# Mutating a minibinder against peptide deformylase

A methionine on a surface strand of peptide deformylase from Pseudomonadota lies at the center of the site studied here. The starting design, a helical minibinder of 75 residues, covers it with two helices. The structures are predictions, and every binding outcome is inferred from them without any measurement.

Target: MIREILKMGDPRLLRIAAPVEHFDTPELHTLVQDMFDTMRDANGAGLAAPQIGVDLQVVIFGFGHNERYPDAPSVPETVLINPIIMPNGHDMEEGWEGCLSVPGLRGAVQRFSMIRYQGFDQYGNAIERLAEGFHARVVQHECDHLIGKLYPMRITDFSKFGYTDVLFPGLDAVRDD

Starting binder: DMKVAIKYFFYQQDPTKDQIKRFVKFMFKVLDEEDLDDEEIEEIFDEMKEHLKDQPELLEAAEEQFEKNMEERNQ

Modelled complex:
Amino acid sequence: MIREILKMGDPRLLRIAAPVEHFDTPELHTLVQDMFDTMRDANGAGLAAPQIGVDLQVVIFGFGHNERYPDAPSVPETVLINPIIMPNGHDMEEGWEGCLSVPGLRGAVQRFSMIRYQGFDQYGNAIERLAEGFHARVVQHECDHLIGKLYPMRITDFSKFGYTDVLFPGLDAVRDD
Amino acid sequence: DMKVAIKYFFYQQDPTKDQIKRFVKFMFKVLDEEDLDDEEIEEIFDEMKEHLKDQPELLEAAEEQFEKNMEERNQ
């Protein structure tokens, strides 16, 4: 089911999300399906459960065979639950971000260029990966939602923040996260 | 670099006991890839304990998990 995506200003986006305690439940599977339905309807690259008003440590991300992002590295569609992120080094990388909860805007954000992350899928199977570049950026972005952080809160140079149609004129595919 | 990861972990939020244990285990997996002696590992863990000095239940969980991992390392 497609769910309403909460917008910046909604206090539910500022909460610390609760961990998932029970895996492979009908309720968790329904949540994951609703998140994918919602993300795909909005053409997002990722989504976090707090963005649809669910206060749980569940994020999804990944690039299916979507021709709107032909140059992005292929990342399998992922369900990541109860994540822990560990920066791998101190190198930072500036990159443009958008968010489904901050529609029509883009901002340049500093993220760790390489991270390790772990968590679980909806069946409770362990996930552990080393990620870099765009993959690392997406994971850090989505996991920030679980601690009440939106990407504008991480901006240090506000000359690199504005409307997508001004900053990137002619962009046909909107990447909001 | 592990000190960067520790600071990032605690800066994000106040962790639960389970998150503490998972982070310590994850830390040791990363440290096994580095050529560190026991003193260096204990020094890194001292930084983590400083973040927990006012939370005795979480500190106890971290110390318990640390000791388990140190025992496994020295087998």

The methionine is the target's M86, contacted by binder residues M2 and A5 from helix 1 and F23, F26 and V30 from helix 2. All mutations are in the binder, and each step is built on and compared with the best design so far.

## Step 1: D14P/Q19K

With D14P/Q19K, computed binding goes up. Loop residue D14 has no steady target contact, whereas proline rests against the target's I16. In helix 2, Q19 only grazes the target, but the longer lysine hydrogen-bonds to its Q57 and P83 backbone and lies along N82 and I84. Either change could account for the gain, and both are carried forward.

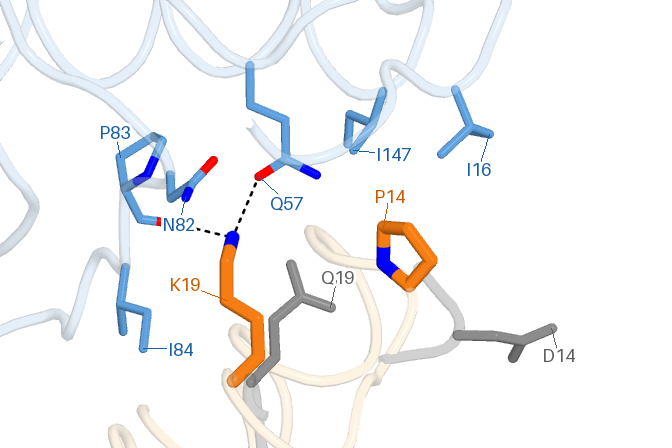
Q19K and D14P near target I16, Q57, P83 and I84, with old side chains gray, new ones orange and target residues blue. Only one of the repeated predictions is pictured each time, with dashes for its possible hydrogen bonds; the discussion ignores those that don't recur across predictions.

## Step 2: M2L/Y8D/F9L

The M2L/Y8D/F9L variant is predicted to bind far worse and is dropped. In helix 1, Y8 covers the target's I85, P87 and F112, a nonpolar patch that the short, charged aspartate does not engage. L9 loses the phenylalanine's contact with target I84, L2 moves from M86 to P87 and H90, and the pose shifts. Lost aromatic packing is a plausible cause.

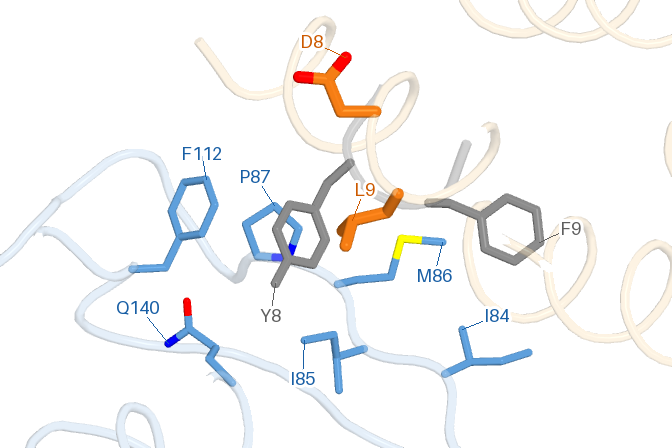
Y8D and F9L beside target I84, I85, P87 and F112.

## Step 3: D1E/Y8W/K19Y

D1E/Y8W/K19Y sends computed binding sharply down and is not kept. Tryptophan contacts the target's C143 and I147 instead of the patch under Y8, suggesting that a larger ring is no direct substitute. Y19 preserves the hydrogen bond to target Q57 but trades the P83 backbone for that of N82. E1 still hydrogen-bonds to target H90.

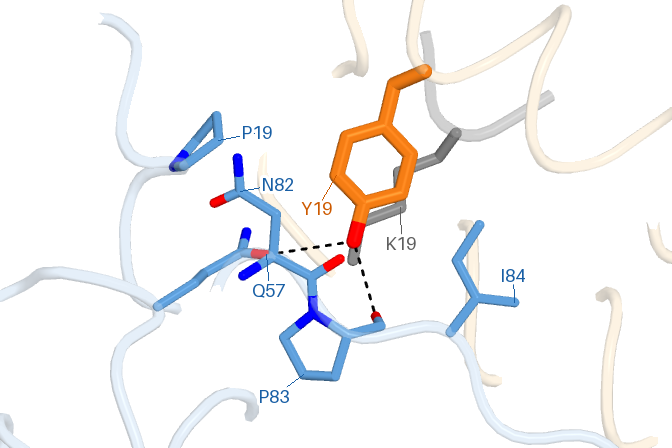
K19Y with target Q57, N82, P83 and I84.

## Step 4: F9V/R22E

F9V/R22E is expected to hurt greatly and is discarded. R22, in helix 2, lies across the target's I84 and F120 and hydrogen-bonds to Q118 and the N82 backbone. Glutamate is shorter and cannot donate those bonds, while valine removes the ring that meets target I84. The variant cannot be placed reliably, so its own contacts are unknown.

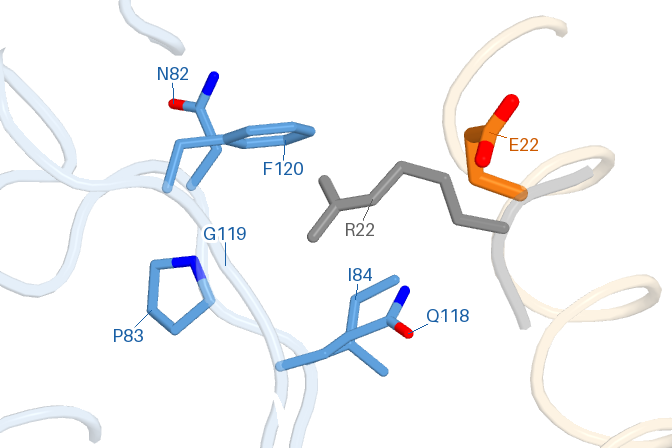
R22E near target N82, I84, Q118 and F120.

## Step 5: M2V/Q12K/M27F

Computed binding falls steeply with M2V/Q12K/M27F, so the best design so far stands. V2 gives up the methionine's contact with target M86, although F27 gains one. At the end of helix 1, Q12 rests on the target's I147, whereas lysine ends up near the target's K149, where the like charges may repel.

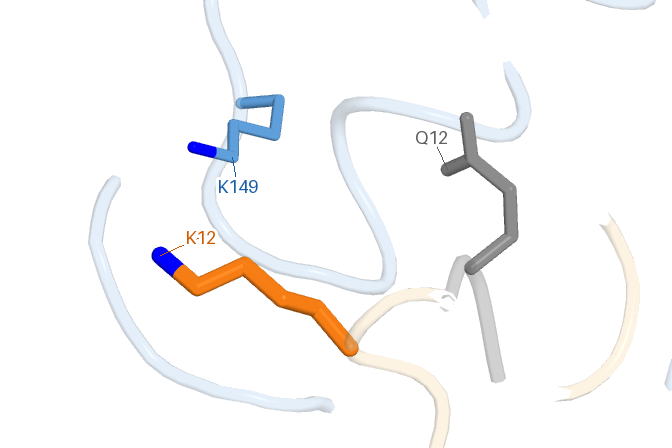
Q12K near target K149, with the old binder laid onto the new pose.

## Step 6: Q12R/Q13A/E60K/A61V

The Q12R/Q13A/E60K/A61V variant is predicted to bind better and becomes the best design so far. Arginine keeps the contact with target I147 and adds a salt bridge to D144 and a hydrogen bond to the C143 backbone, despite the positive R154 nearby. A13 settles onto target I147, which Q13 only brushes. Positions 60 and 61, in helix 4, make no steady target contact. R12 offers the clearest explanation, but its effect is not isolated.

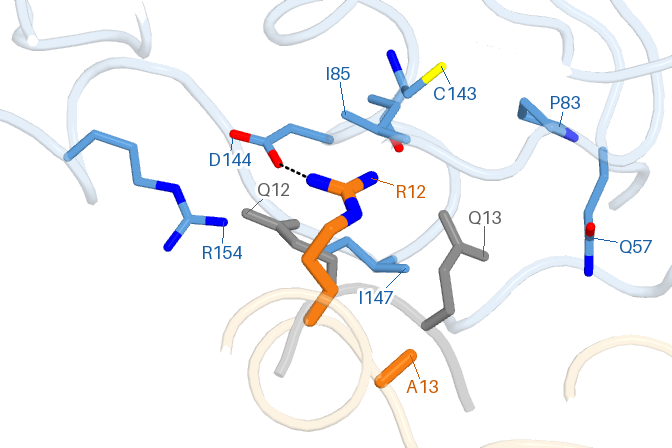
Q12R and Q13A with target C143, D144, I147 and R154.

## Step 7: R22L/F23W/F26Q/E33Q

With R22L/F23W/F26Q/E33Q, computed binding goes far down, and the mutations are rejected. Helix 2 loses R22's hydrogen-bonding group, the charge that pairs E33 with target R116, and the F26 ring that spans target M86, R116, Y117, Q118 and E128. Tryptophan also adds bulk where F23 meets M86. No dependable pose emerges, and the blame cannot be divided.

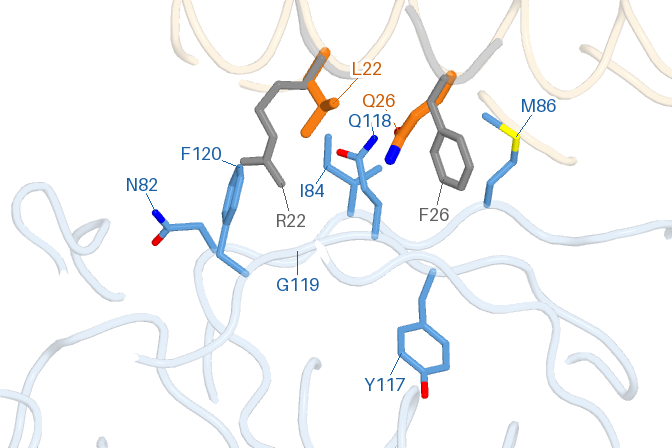
F26Q and R22L near target I84, M86 and Q118, with the variant laid onto the earlier design's pose.

## Step 8: F23L/V30M

F23L/V30M is predicted to bind much worse and is set aside. F23 sits against the target's M86, which the smaller leucine only skims, while M30 contacts target R116 as valine does. In helix 1, M2, V4 and Y11 lose their contacts with target M86, F112 and R154, respectively. Changes in helix 2 thus appear to affect how its neighbor sits.

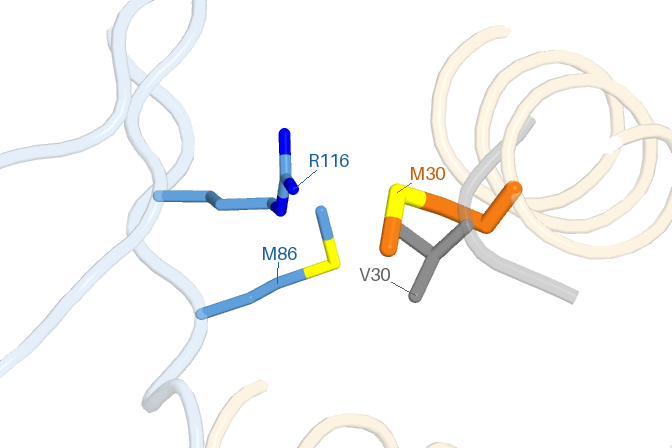
V30M beside target M86 and R116.

## Step 9: A13Q/R22V/K29P

A13Q/R22V/K29P is expected to hurt severely and goes no further. Valine cannot make R22's hydrogen bonds, and glutamine replaces the alanine resting on target I147. Proline removes K29's salt bridge to target E128 and may distort helix 2. These remain inferences, because the modelled placement is too uncertain to interpret.

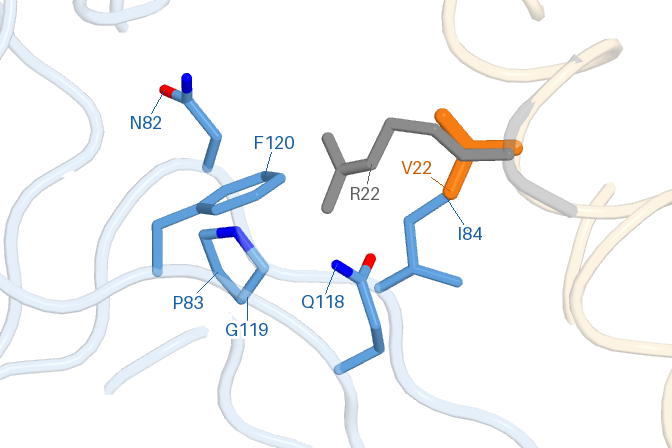
R22V near target N82, I84, Q118 and F120.

## Step 10: Y11E/R12L/P14F

Computed binding goes down with Y11E/R12L/P14F, and none of them is retained. Leucine finds contacts with the target's P83, I84, I85 and C143 but forfeits arginine's salt bridge and backbone hydrogen bond. E11 touches target I147 in place of Y11's hydrogen bond to R154, and F14 finds no steady partner. The new nonpolar contacts apparently do not repay the losses.

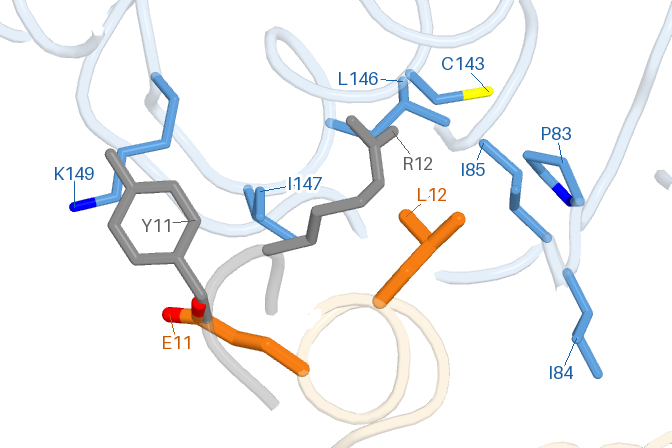
R12L and Y11E near target I84, I85, C143 and I147, with the old binder laid onto the new pose.

## Step 11: D1K/V4I/F23L

For D1K/V4I/F23L, predicted binding is far worse, leaving the best design so far unchanged. K1 gains contact with the target's G89, while I4 keeps valine's contact with H90 but loses F112. This time L23 does reach target M86. The substitution shared with step 8 casts suspicion on leucine here, but the contacts do not explain so large a drop.

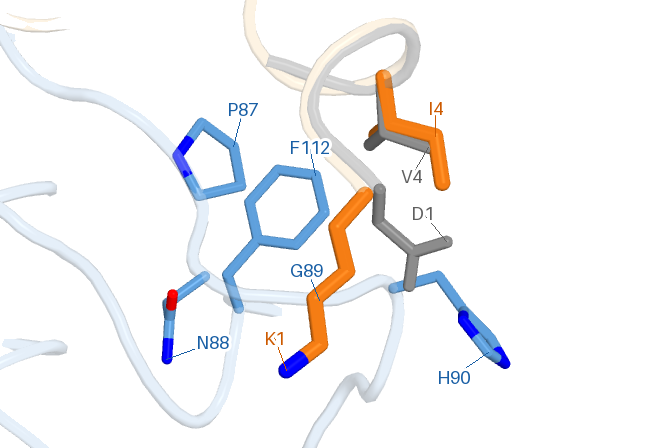
V4I and D1K beside target G89, H90 and F112.

## Step 12: R12H/F26Y/M27R

R12H/F26Y/M27R brings a large fall in computed binding and is abandoned. Histidine hydrogen-bonds to the target's D144 but lacks the salt bridge and the bond to the C143 backbone. Y26 no longer contacts target Y117 and Q118, perhaps because its hydroxyl alters how the ring sits. R27 reaches target M86, while the binder's M2 and A5 lose it.

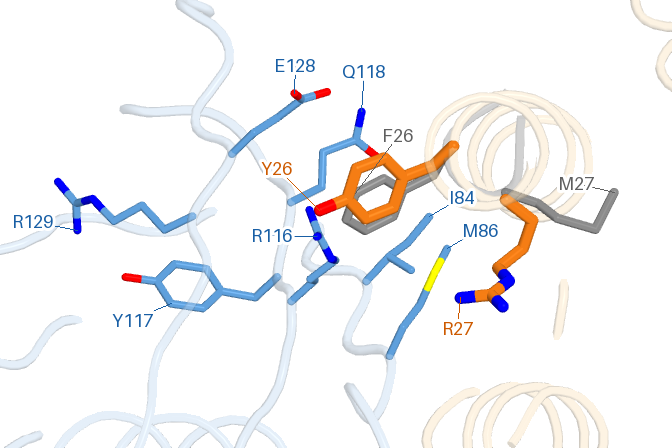
F26Y and M27R with target M86, R116, Y117 and Q118.

## Step 13: Y11G/N69S/E71K

Y11G/N69S/E71K is expected to help, and all are carried forward. Glycine removes Y11's hydrogen bond to the target's R154, and positions 69 and 71 in helix 4 have no steady target contact before or after. The binder's A13 gains contact with target I16. The contacts do not readily explain the improvement, but the tyrosine appears dispensable.

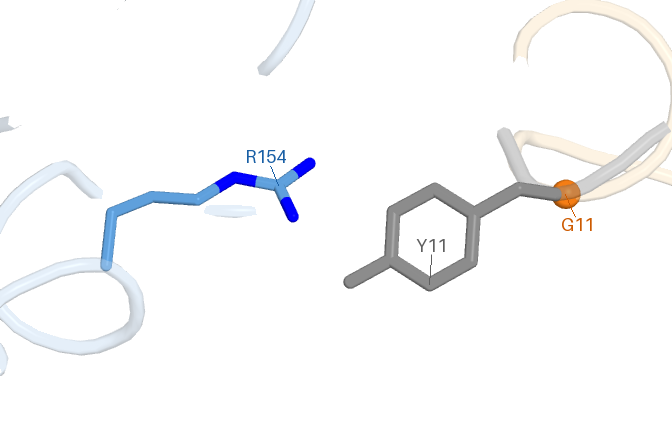
Y11G near target R154.

## Step 14: F23M/F26L

The F23M/F26L variant is predicted to bind worse and is not adopted. M23 retains contact with the target's I84 and M86, and L26 keeps most of the phenylalanine's partners but loses Q118. In helix 1, M2 and A5 slip off target M86, and V4 leaves F112. Aliphatic side chains may support the arrangement of the helices less well than the rings do.

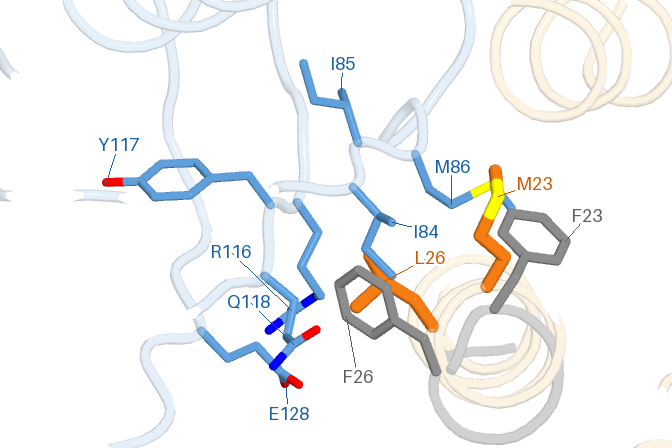
F26L and F23M over target I84, M86, R116 and Q118.

## Step 15: Y8E/R12E/A13Y/F26I

With Y8E/R12E/A13Y/F26I, computed binding goes down, and the variant is dropped. E8 keeps the target's P87 and F112 but loses I85. E12 forms a salt bridge with target R154, yet now faces the like charge of D144 and lacks the bond to the C143 backbone. Y13 loses target I147, and I26 retains only M86 and Q118. Reduced packing and the charge reversal could both contribute.

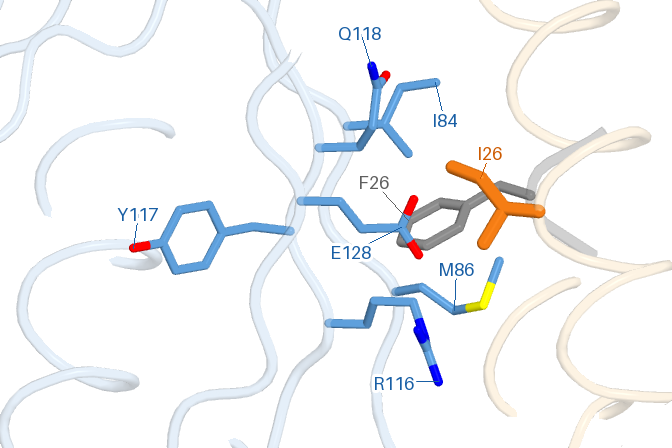
F26I with target M86, R116, Q118 and E128.

## Step 16: P14K/R22D

P14K/R22D is expected to hurt and is not kept. Lysine loses the faint contact of P14 with the target's I16. The short aspartate only grazes target I84 and Q118, without arginine's hydrogen bonds or its contact with F120. A pose survives here, so losing R22 need not by itself dislodge the binder.

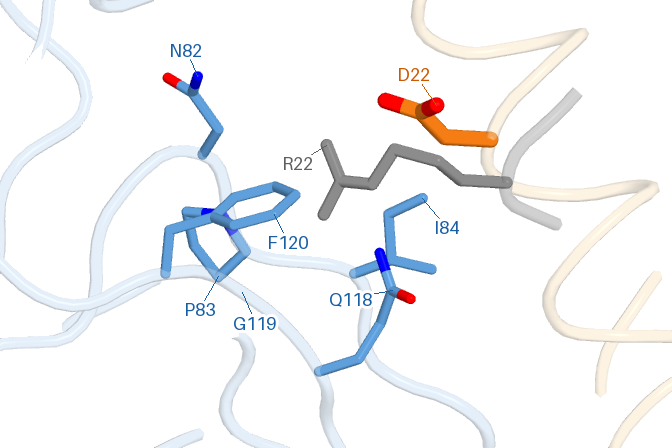
R22D near target N82, I84, Q118 and F120.

## The resulting design

The best design overall comes from step 13 and carries Y11G/Q12R/Q13A/D14P/Q19K/E60K/A61V/N69S/E71K. It is predicted to bind far better than the start, and its interface is modelled with confidence.

Final binder: DMKVAIKYFFGRAPPTKDKIKRFVKFMFKVLDEEDLDDEEIEEIFDEMKEHLKDQPELLKVAEEQFEKSMKERNQ

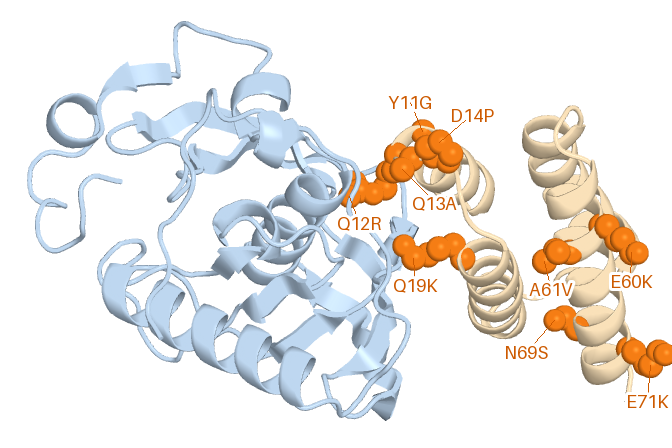
The whole final complex, with the target pale blue, the binder pale orange and side chains that differ from the start as orange spheres.

## What the target wants from a binder

The predictions favor nonpolar cover over the target's strand from I84 to P87. Binder F23 and F26 lie on I84 and M86, supported by M2, A5 and V30, while Y8 and V4 meet the patch around F112. Every variant that replaces Y8, F23 or F26 is predicted to bind worse, whether the replacement is polar, aliphatic or a larger ring.

Around this core, the predictions favor long, basic side chains that combine packing with hydrogen bonds. Binder R22 reaches the target's Q118 and N82 backbone, K19 reaches Q57 and the P83 backbone, and R12 reaches D144 and the C143 backbone. Positive charge alone seems insufficient at position 12, since the lysine variant does not reproduce these contacts. A small alanine at position 13 fits against target I16 and I147, and binder K29 and E33 pair with target E128 and R116.

The changes to avoid, on these predictions, are resizing the core aromatic residues, putting shorter or acidic side chains at positions 12 and 22, and placing proline within helix 2. Because every step combines mutations, these preferences are inferred from patterns across variants, and no single mutation's effect is established.